Reshaping a minibinder against a COQ10 START domain protein

The starting design is a 64-residue minibinder with four helices, set against a coenzyme Q-binding protein COQ10 START domain-containing protein from Actinomycetota. All structures and changes in binding described here are predictions, not measurements.

Target: MVDSASETELIAASAEKCFDVAIDVERYPEWAPDIKEALVRERDSQNRPVLVEYRASALGRSTHYTLKYDYANAPKQISWHLAQGDIMRSIDGSYKFEQSDTNTKVTYSLSVELIVPIPGFIKRRAEGRILHTLKELKARCES

Starting design: PLSPEERIRYLLSLNPGGLPHYAYAILQATIAADTEGSEDERIERLVASAPPDRRDALRRFLRP

Backbone model:
Amino acid sequence: MVDSASETELIAASAEKCFDVAIDVERYPEWAPDIKEALVRERDSQNRPVLVEYRASALGRSTHYTLKYDYANAPKQISWHLAQGDIMRSIDGSYKFEQSDTNTKVTYSLSVELIVPIPGFIKRRAEGRILHTLKELKARCES
Amino acid sequence: PLSPEERIRYLLSLNPGGLPHYAYAILQATIAADTEGSEDERIERLVASAPPDRRDALRRFLRP
Repeated sequence: MVDSASETELIAASAEKCFDVAIDVERYPEWAPDIKEALVRERDSQNRPVLVEYRASALGRSTHYTLKYDYANAPKQISWHLAQGDIMRSIDGSYKFEQSDTNTKVTYSLSVELIVPIPGFIKRRAEGRILHTLKELKARCES
Repeated sequence: PLSPEERIRYLLSLNPGGLPHYAYAILQATIAADTEGSEDERIERLVASAPPDRRDALRRFLRP
């Protein structure tokens, strides 16, 4: 079962700043509390990360996944997909950056699927769970 | 309120940082819905439903 979420936020920064922070993946462990390691395995000709290996950990539990980044629509959009993962079957995500004056509207999208089948009644109850998780993380970061 | 830098970082923590929370919530709900046997037996049934090359990783995730 694929579960998807999309959220938009207005950020008081230029689109260039948002983009630069987004691709500075090796620093994610310094401020993204669940990301414990971020290793760039491959870069493109502009030295941007293309293949990034992450280890994420929360609630005493760790998962490891490698994302492949796509810059075809840079700098207005960054997207990625799962290249290899331990418990995820798919991860697809994107950031879109739309600057207006001194602000940028950042839209993020994420679609995920686990490696195990989920019973139908759990699927119905879990619909939108990724969005709920994102909102809980947002509340934690804002507290 | 969050600074602009903090808001950018917050959004980025949702991708890919939310995956352990999401995975645990869904997997635990699936285990809780299984009414047969002990929790350990229910966990092992869920692990057995994964592709064989992913079972050890899933078990470690569920039993840290």

The binder's first helix lies against target residues including Ile11, Lys17 and Val21. Its second runs between target strands and the helix bearing Ile122, while the third and fourth meet the target loops around Ile87 and Ile115. Each variant is compared with the working design, the best so far.

Predicted binding after p.Glu5Phe and p.Ala23Arg deteriorates sharply. Position 5 trades a salt bridge with target Lys17 for contact with Phe121 and Arg125, and the new arginine meets target Met88 and Leu114. The pose shifts, bringing binder Arg9 near target Arg125. Repulsion and a charge among hydrophobic residues may both hurt.

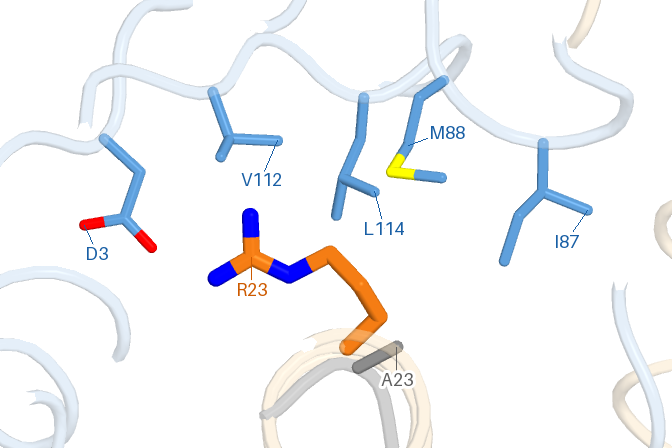
The p.Ala23Arg swap near target Met88 and Leu114, with the old side chain gray, the new one orange and target residues blue. The close-ups each come from a single predicted structure, whose polar contacts are dashed; some don't hold up in repeat predictions, and the text doesn't count them.

With p.Tyr22Arg, the modelled interaction is undermined. In the second helix, tyrosine hydrogen-bonds to target Asp3 and packs against Val112, Leu114, Arg129 and Ile130. Arginine offers only a salt bridge to Asp3, apparently a poor exchange for the ring's packing.

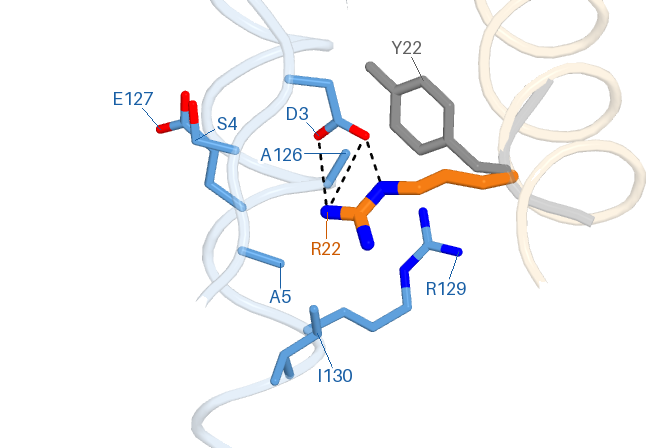
The p.Tyr22Arg swap with target Asp3, Arg129 and Ile130.

Following p.Glu5Leu and p.Arg7Phe, predicted affinity decreases. The first helix loses its salt bridges to target Lys17 and Glu9. Leucine only grazes target Val21, and phenylalanine's packing on Glu9 and Ile11 seems not to compensate.

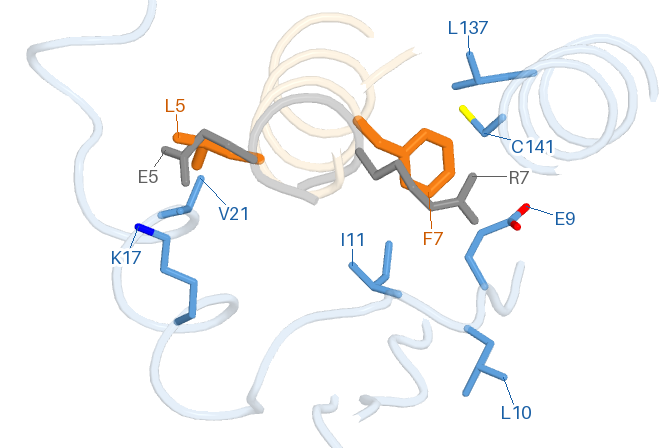
The p.Glu5Leu and p.Arg7Phe swaps with target Glu9, Ile11, Lys17 and Val21.

The binder with p.Glu5Asp and p.Ala50Trp is a much weaker predicted hit, with no reliable placement on the target. Aspartate shortens the side chain that reached target Lys17, and tryptophan may crowd target Ile115, where alanine rested. Either could be responsible.

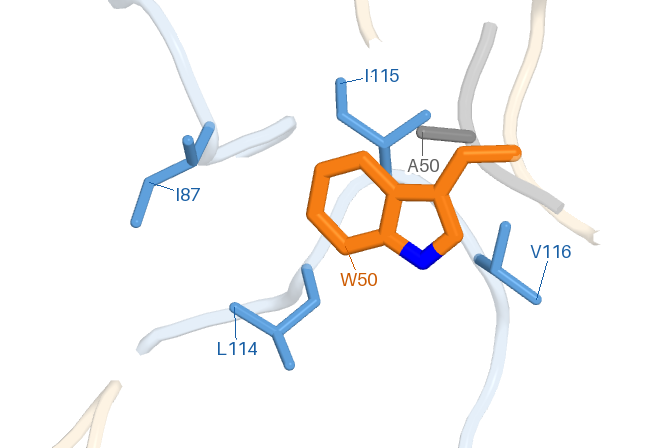
The p.Ala50Trp swap with target Ile115 and Val116.

In the p.Gln28Leu variant, computed binding is stronger, and this becomes the working design. Neither side chain at this second-helix position touches the target steadily, so the effect is presumably indirect. The pose shifts: binder Glu5 leaves target Lys17 for Arg125, and binder Leu12 packs against that arginine and forms a backbone hydrogen bond with target Arg129.

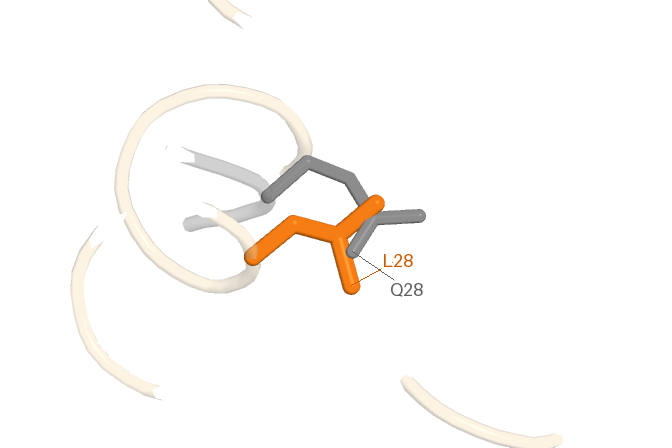
The p.Gln28Leu swap, with no target residue close enough to draw.

Following p.Tyr22Ala and p.Arg54Lys, the target is expected to be bound far less well, and no dependable pose emerges. Alanine removes the ring that lay against target Val112, Ala126 and Ile130. Lysine may not reproduce arginine's hydrogen bond from the fourth helix to the backbone of target Gly85.

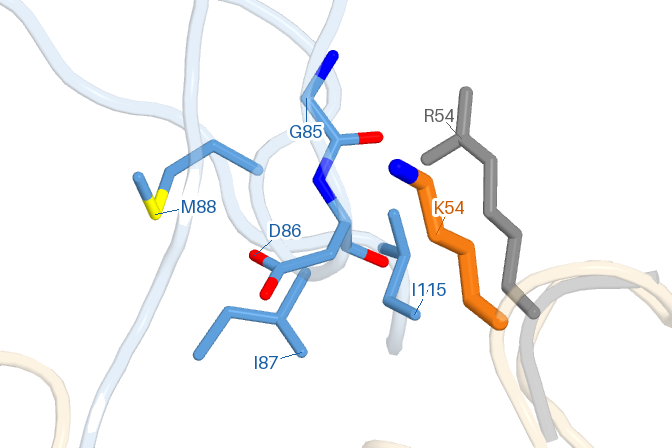
The p.Arg54Lys swap, laid onto the earlier pose, with target Gly85 and Ile115.

Modelled binding after p.His21Tyr deteriorates greatly. Histidine rests on target Ala58 and Leu59, whereas tyrosine only brushes Ala58. The pose moves and binder Gly18 and Pro20 lose target Asp34, suggesting that the larger ring does not fit near the start of the second helix.

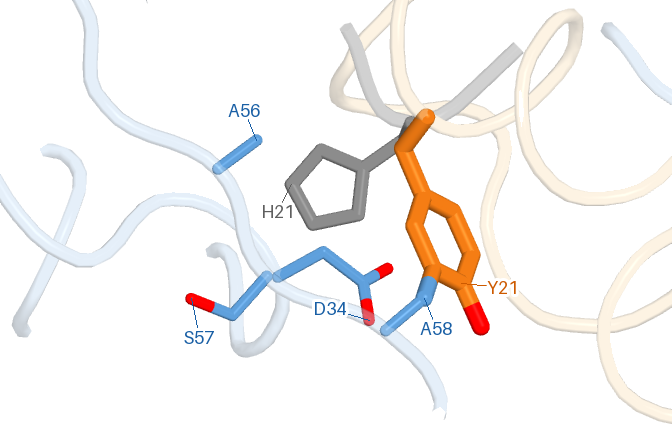
The p.His21Tyr swap, with the old binder laid onto the new pose, beside target Asp34 and Ala58.

With p.Leu12Phe and p.Leu46Phe, the predicted interaction is severely undermined, leaving no trustworthy pose. The leucines packed against target Arg125 and Val116, respectively. Rigid aromatic rings may be too bulky at one site or both.

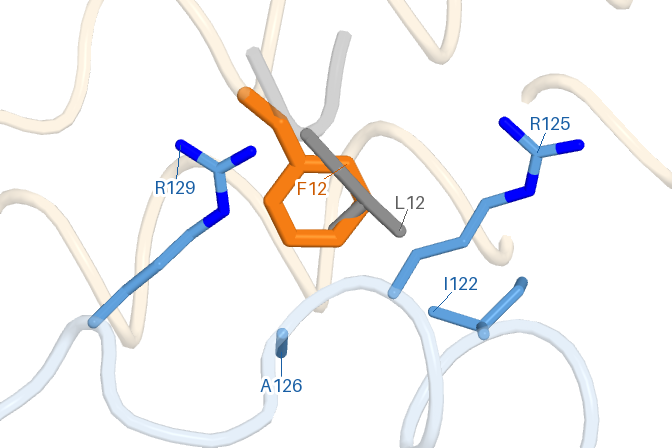
The p.Leu12Phe swap with target Arg125 and Arg129.

Computed affinity following p.Gly17Val and p.Ala57Met decreases steeply. Both add packing, valine on target Thr133 and methionine on Asp86 and Ile87, but binder Leu19 loses target Tyr65 and binder Pro20 loses Asp34 and Ala56. The loop before the second helix may need glycine's flexibility, though the swaps cannot be judged separately.

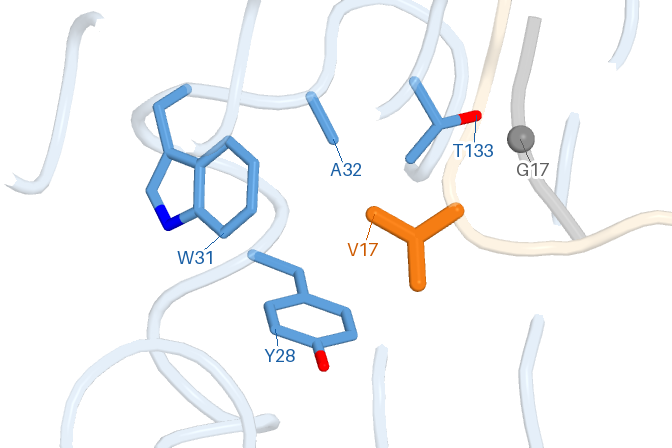
The p.Gly17Val swap, with the old binder laid onto the new pose, beside target Ala32 and Thr133.

The binder carrying p.Leu58Ser and p.Leu62Val is a far weaker hit in prediction and cannot be placed with confidence. In the fourth helix, small polar serine replaces a leucine covering target Ile87 and Ile115. Valine, less suited to helices, might disturb position 62's backbone hydrogen bond with target Arg61.

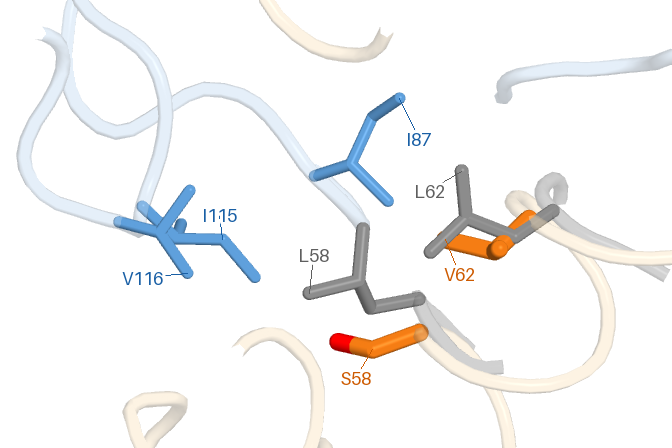
The p.Leu58Ser and p.Leu62Val swaps, laid onto the earlier pose, with target Ile87, Ile115 and Val116.

In the p.Ile8Val and p.Tyr22Gln variant, predicted binding is weaker. Valine only skims target Phe121, which isoleucine packed against, and glutamine gives up tyrosine's hold on target Val112, Ala126 and Ile130. Both probably leave hydrophobic surface less well covered.

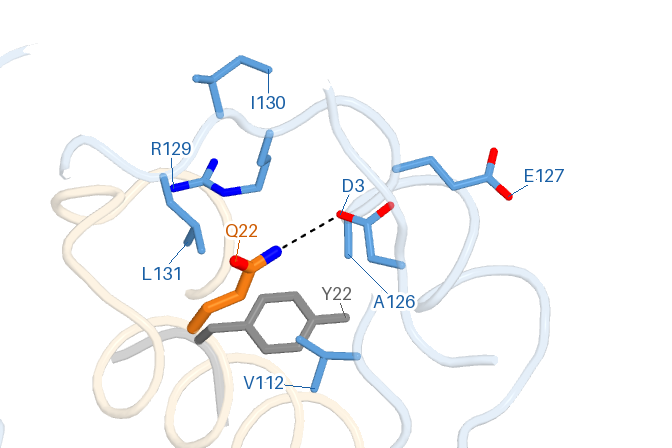
The p.Tyr22Gln swap with target Val112, Ala126 and Ile130.

Following p.Asn15Pro and p.Pro20Ala, the target is expected to be bound better, and both swaps enter the working design. Position 15, previously without steady contact, joins binder Leu14 in backbone hydrogen bonding to target Arg129. Alanine keeps proline's packing and adds a backbone hydrogen bond to target Asp34, as do binder Leu19 and His21. Removing proline frees a backbone NH, while the new proline may stiffen the loop; either could help.

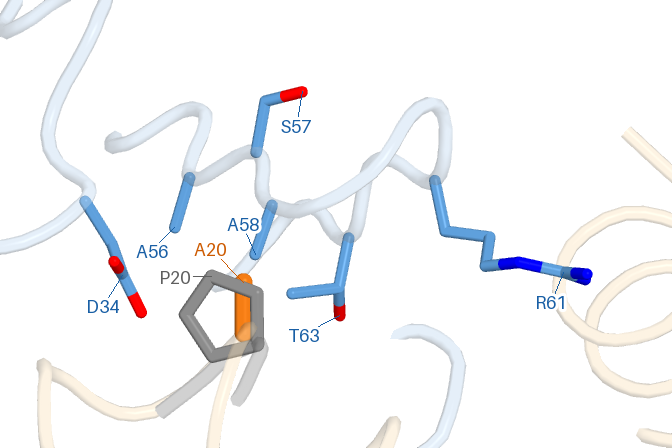
The p.Pro20Ala swap with target Asp34, Ala56, Ser57 and Ala58.

Predicted binding after p.Leu28Met and p.Ser49Ala improves, and the working design takes both. Position 28 still has no steady target contact, and position 49, in the third helix, still only grazes target Ile115, Val116 and Pro117. The contacts do not explain the gain.

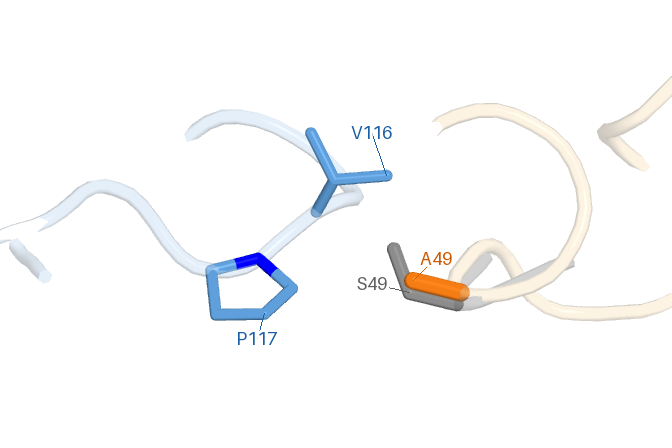
The p.Ser49Ala swap with target Val116 and Pro117.

With p.Phe61His, the computed interaction is badly undermined. Histidine retains the backbone hydrogen bond to target Arg61 and contact with Ile87, but loses packing on Arg61, Ser62 and Thr63. This surface appears to prefer the larger, less polar ring.

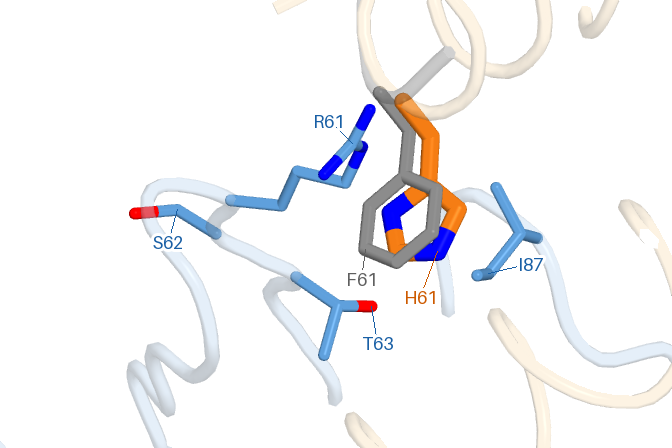
The p.Phe61His swap with target Arg61, Ser62, Thr63 and Ile87.

Modelled affinity following p.Pro15Thr and p.Leu19Val decreases greatly. Threonine gains a backbone hydrogen bond with target Tyr108. Valine still meets target Tyr65 and Met88 but loses the backbone bond to Asp34. The pose shifts, and binder Ile8 and Leu12 lose target Phe121, Arg125 and Arg129, which may outweigh the new contacts.

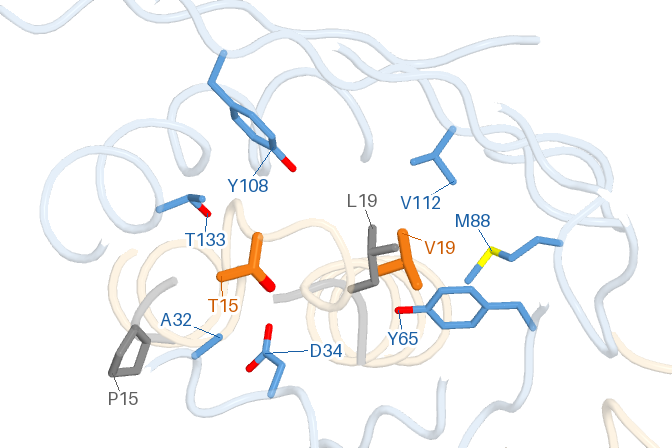
The p.Pro15Thr and p.Leu19Val swaps with target Asp34, Tyr65, Met88 and Tyr108.

The binder with p.Ser13Ala is a weaker predicted hit. At the end of the first helix, both side chains make only glancing contact with target Arg129. Binder Ile26 loses target Ile122, but the local contacts offer no clear cause.

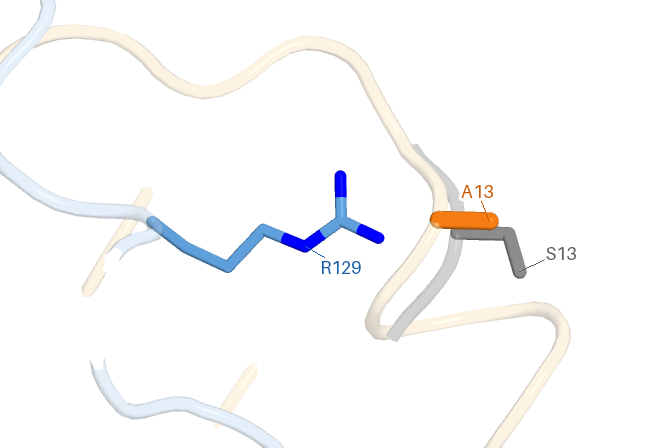
The p.Ser13Ala swap with target Arg129.

In the p.Gly18Asn and p.Ile26Thr variant, computed binding is weaker. Asparagine keeps glycine's backbone bond to target Asp34 and adds packing there, but binder Leu19 and Ala20 lose their bonds to it. Threonine, smaller and more polar than isoleucine, retains target Leu114 and Ile118 but loses Ile122 and Ala126. Either loss could matter.

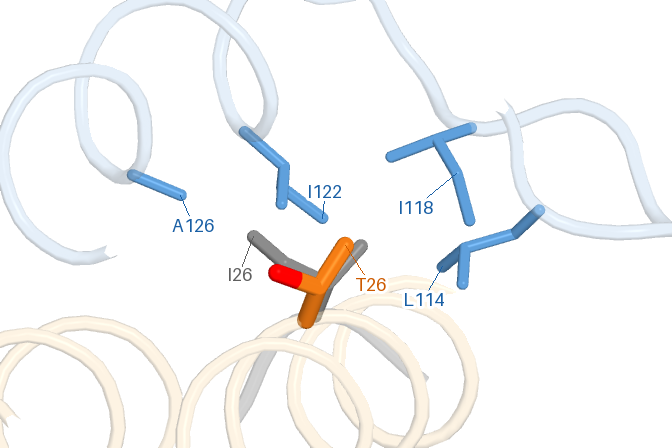
The p.Ile26Thr swap with target Leu114, Ile118, Ile122 and Ala126.

Following p.Ile26Phe, the target is predicted to be bound less well. Phenylalanine reaches target Arg129 but, like threonine, loses Ile122 and Ala126. The pose shifts, returning binder Glu5 to target Lys17. Shape seems to matter here as well as hydrophobicity.

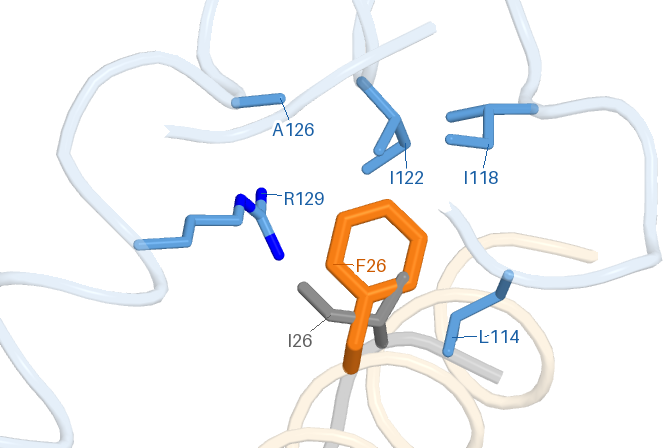
The p.Ile26Phe swap with target Leu114, Ile118, Ile122, Ala126 and Arg129.

The best design overall carries p.Asn15Pro, p.Pro20Ala, p.Gln28Met and p.Ser49Ala. It is predicted to bind far better than the starting design, with a confidently modelled interface.

Final design: PLSPEERIRYLLSLPPGGLAHYAYAILMATIAADTEGSEDERIERLVAAAPPDRRDALRRFLRP

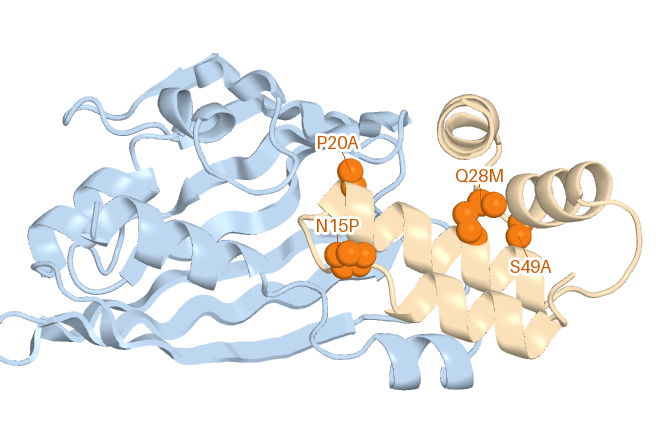
The final complex, with the target pale blue, the binder pale orange and side chains that differ from the start as orange spheres.

For this target, the predictions favor a binder whose second helix begins with backbone hydrogen bonds from positions 18 to 21 to target Asp34, with alanine at 20 and histidine at 21. That helix needs tyrosine at 22, bonding to target Asp3 while covering Val112, Leu114 and Ile130, and isoleucine at 26, fitting among target Leu114, Ile118, Ile122 and Ala126. Binder Phe61 anchors the fourth helix on target Arg61 to Thr63 and Ile87.

Less directly, they favor aliphatic side chains at binder positions 8, 12 and 58, against target Phe121, Arg125 and Ile115, respectively, with binder Glu5 pairing with target Arg125 and binder Arg54 bonding to target Gly85. Positions with little contact matter too: a hydrophobic residue at 28 and serine at 13 are preferred. The predictions argue against larger rings at 21 and 26, trading hydrophobic packing for polar or charged groups, and, more tentatively, replacing the loop glycines at 17 and 18.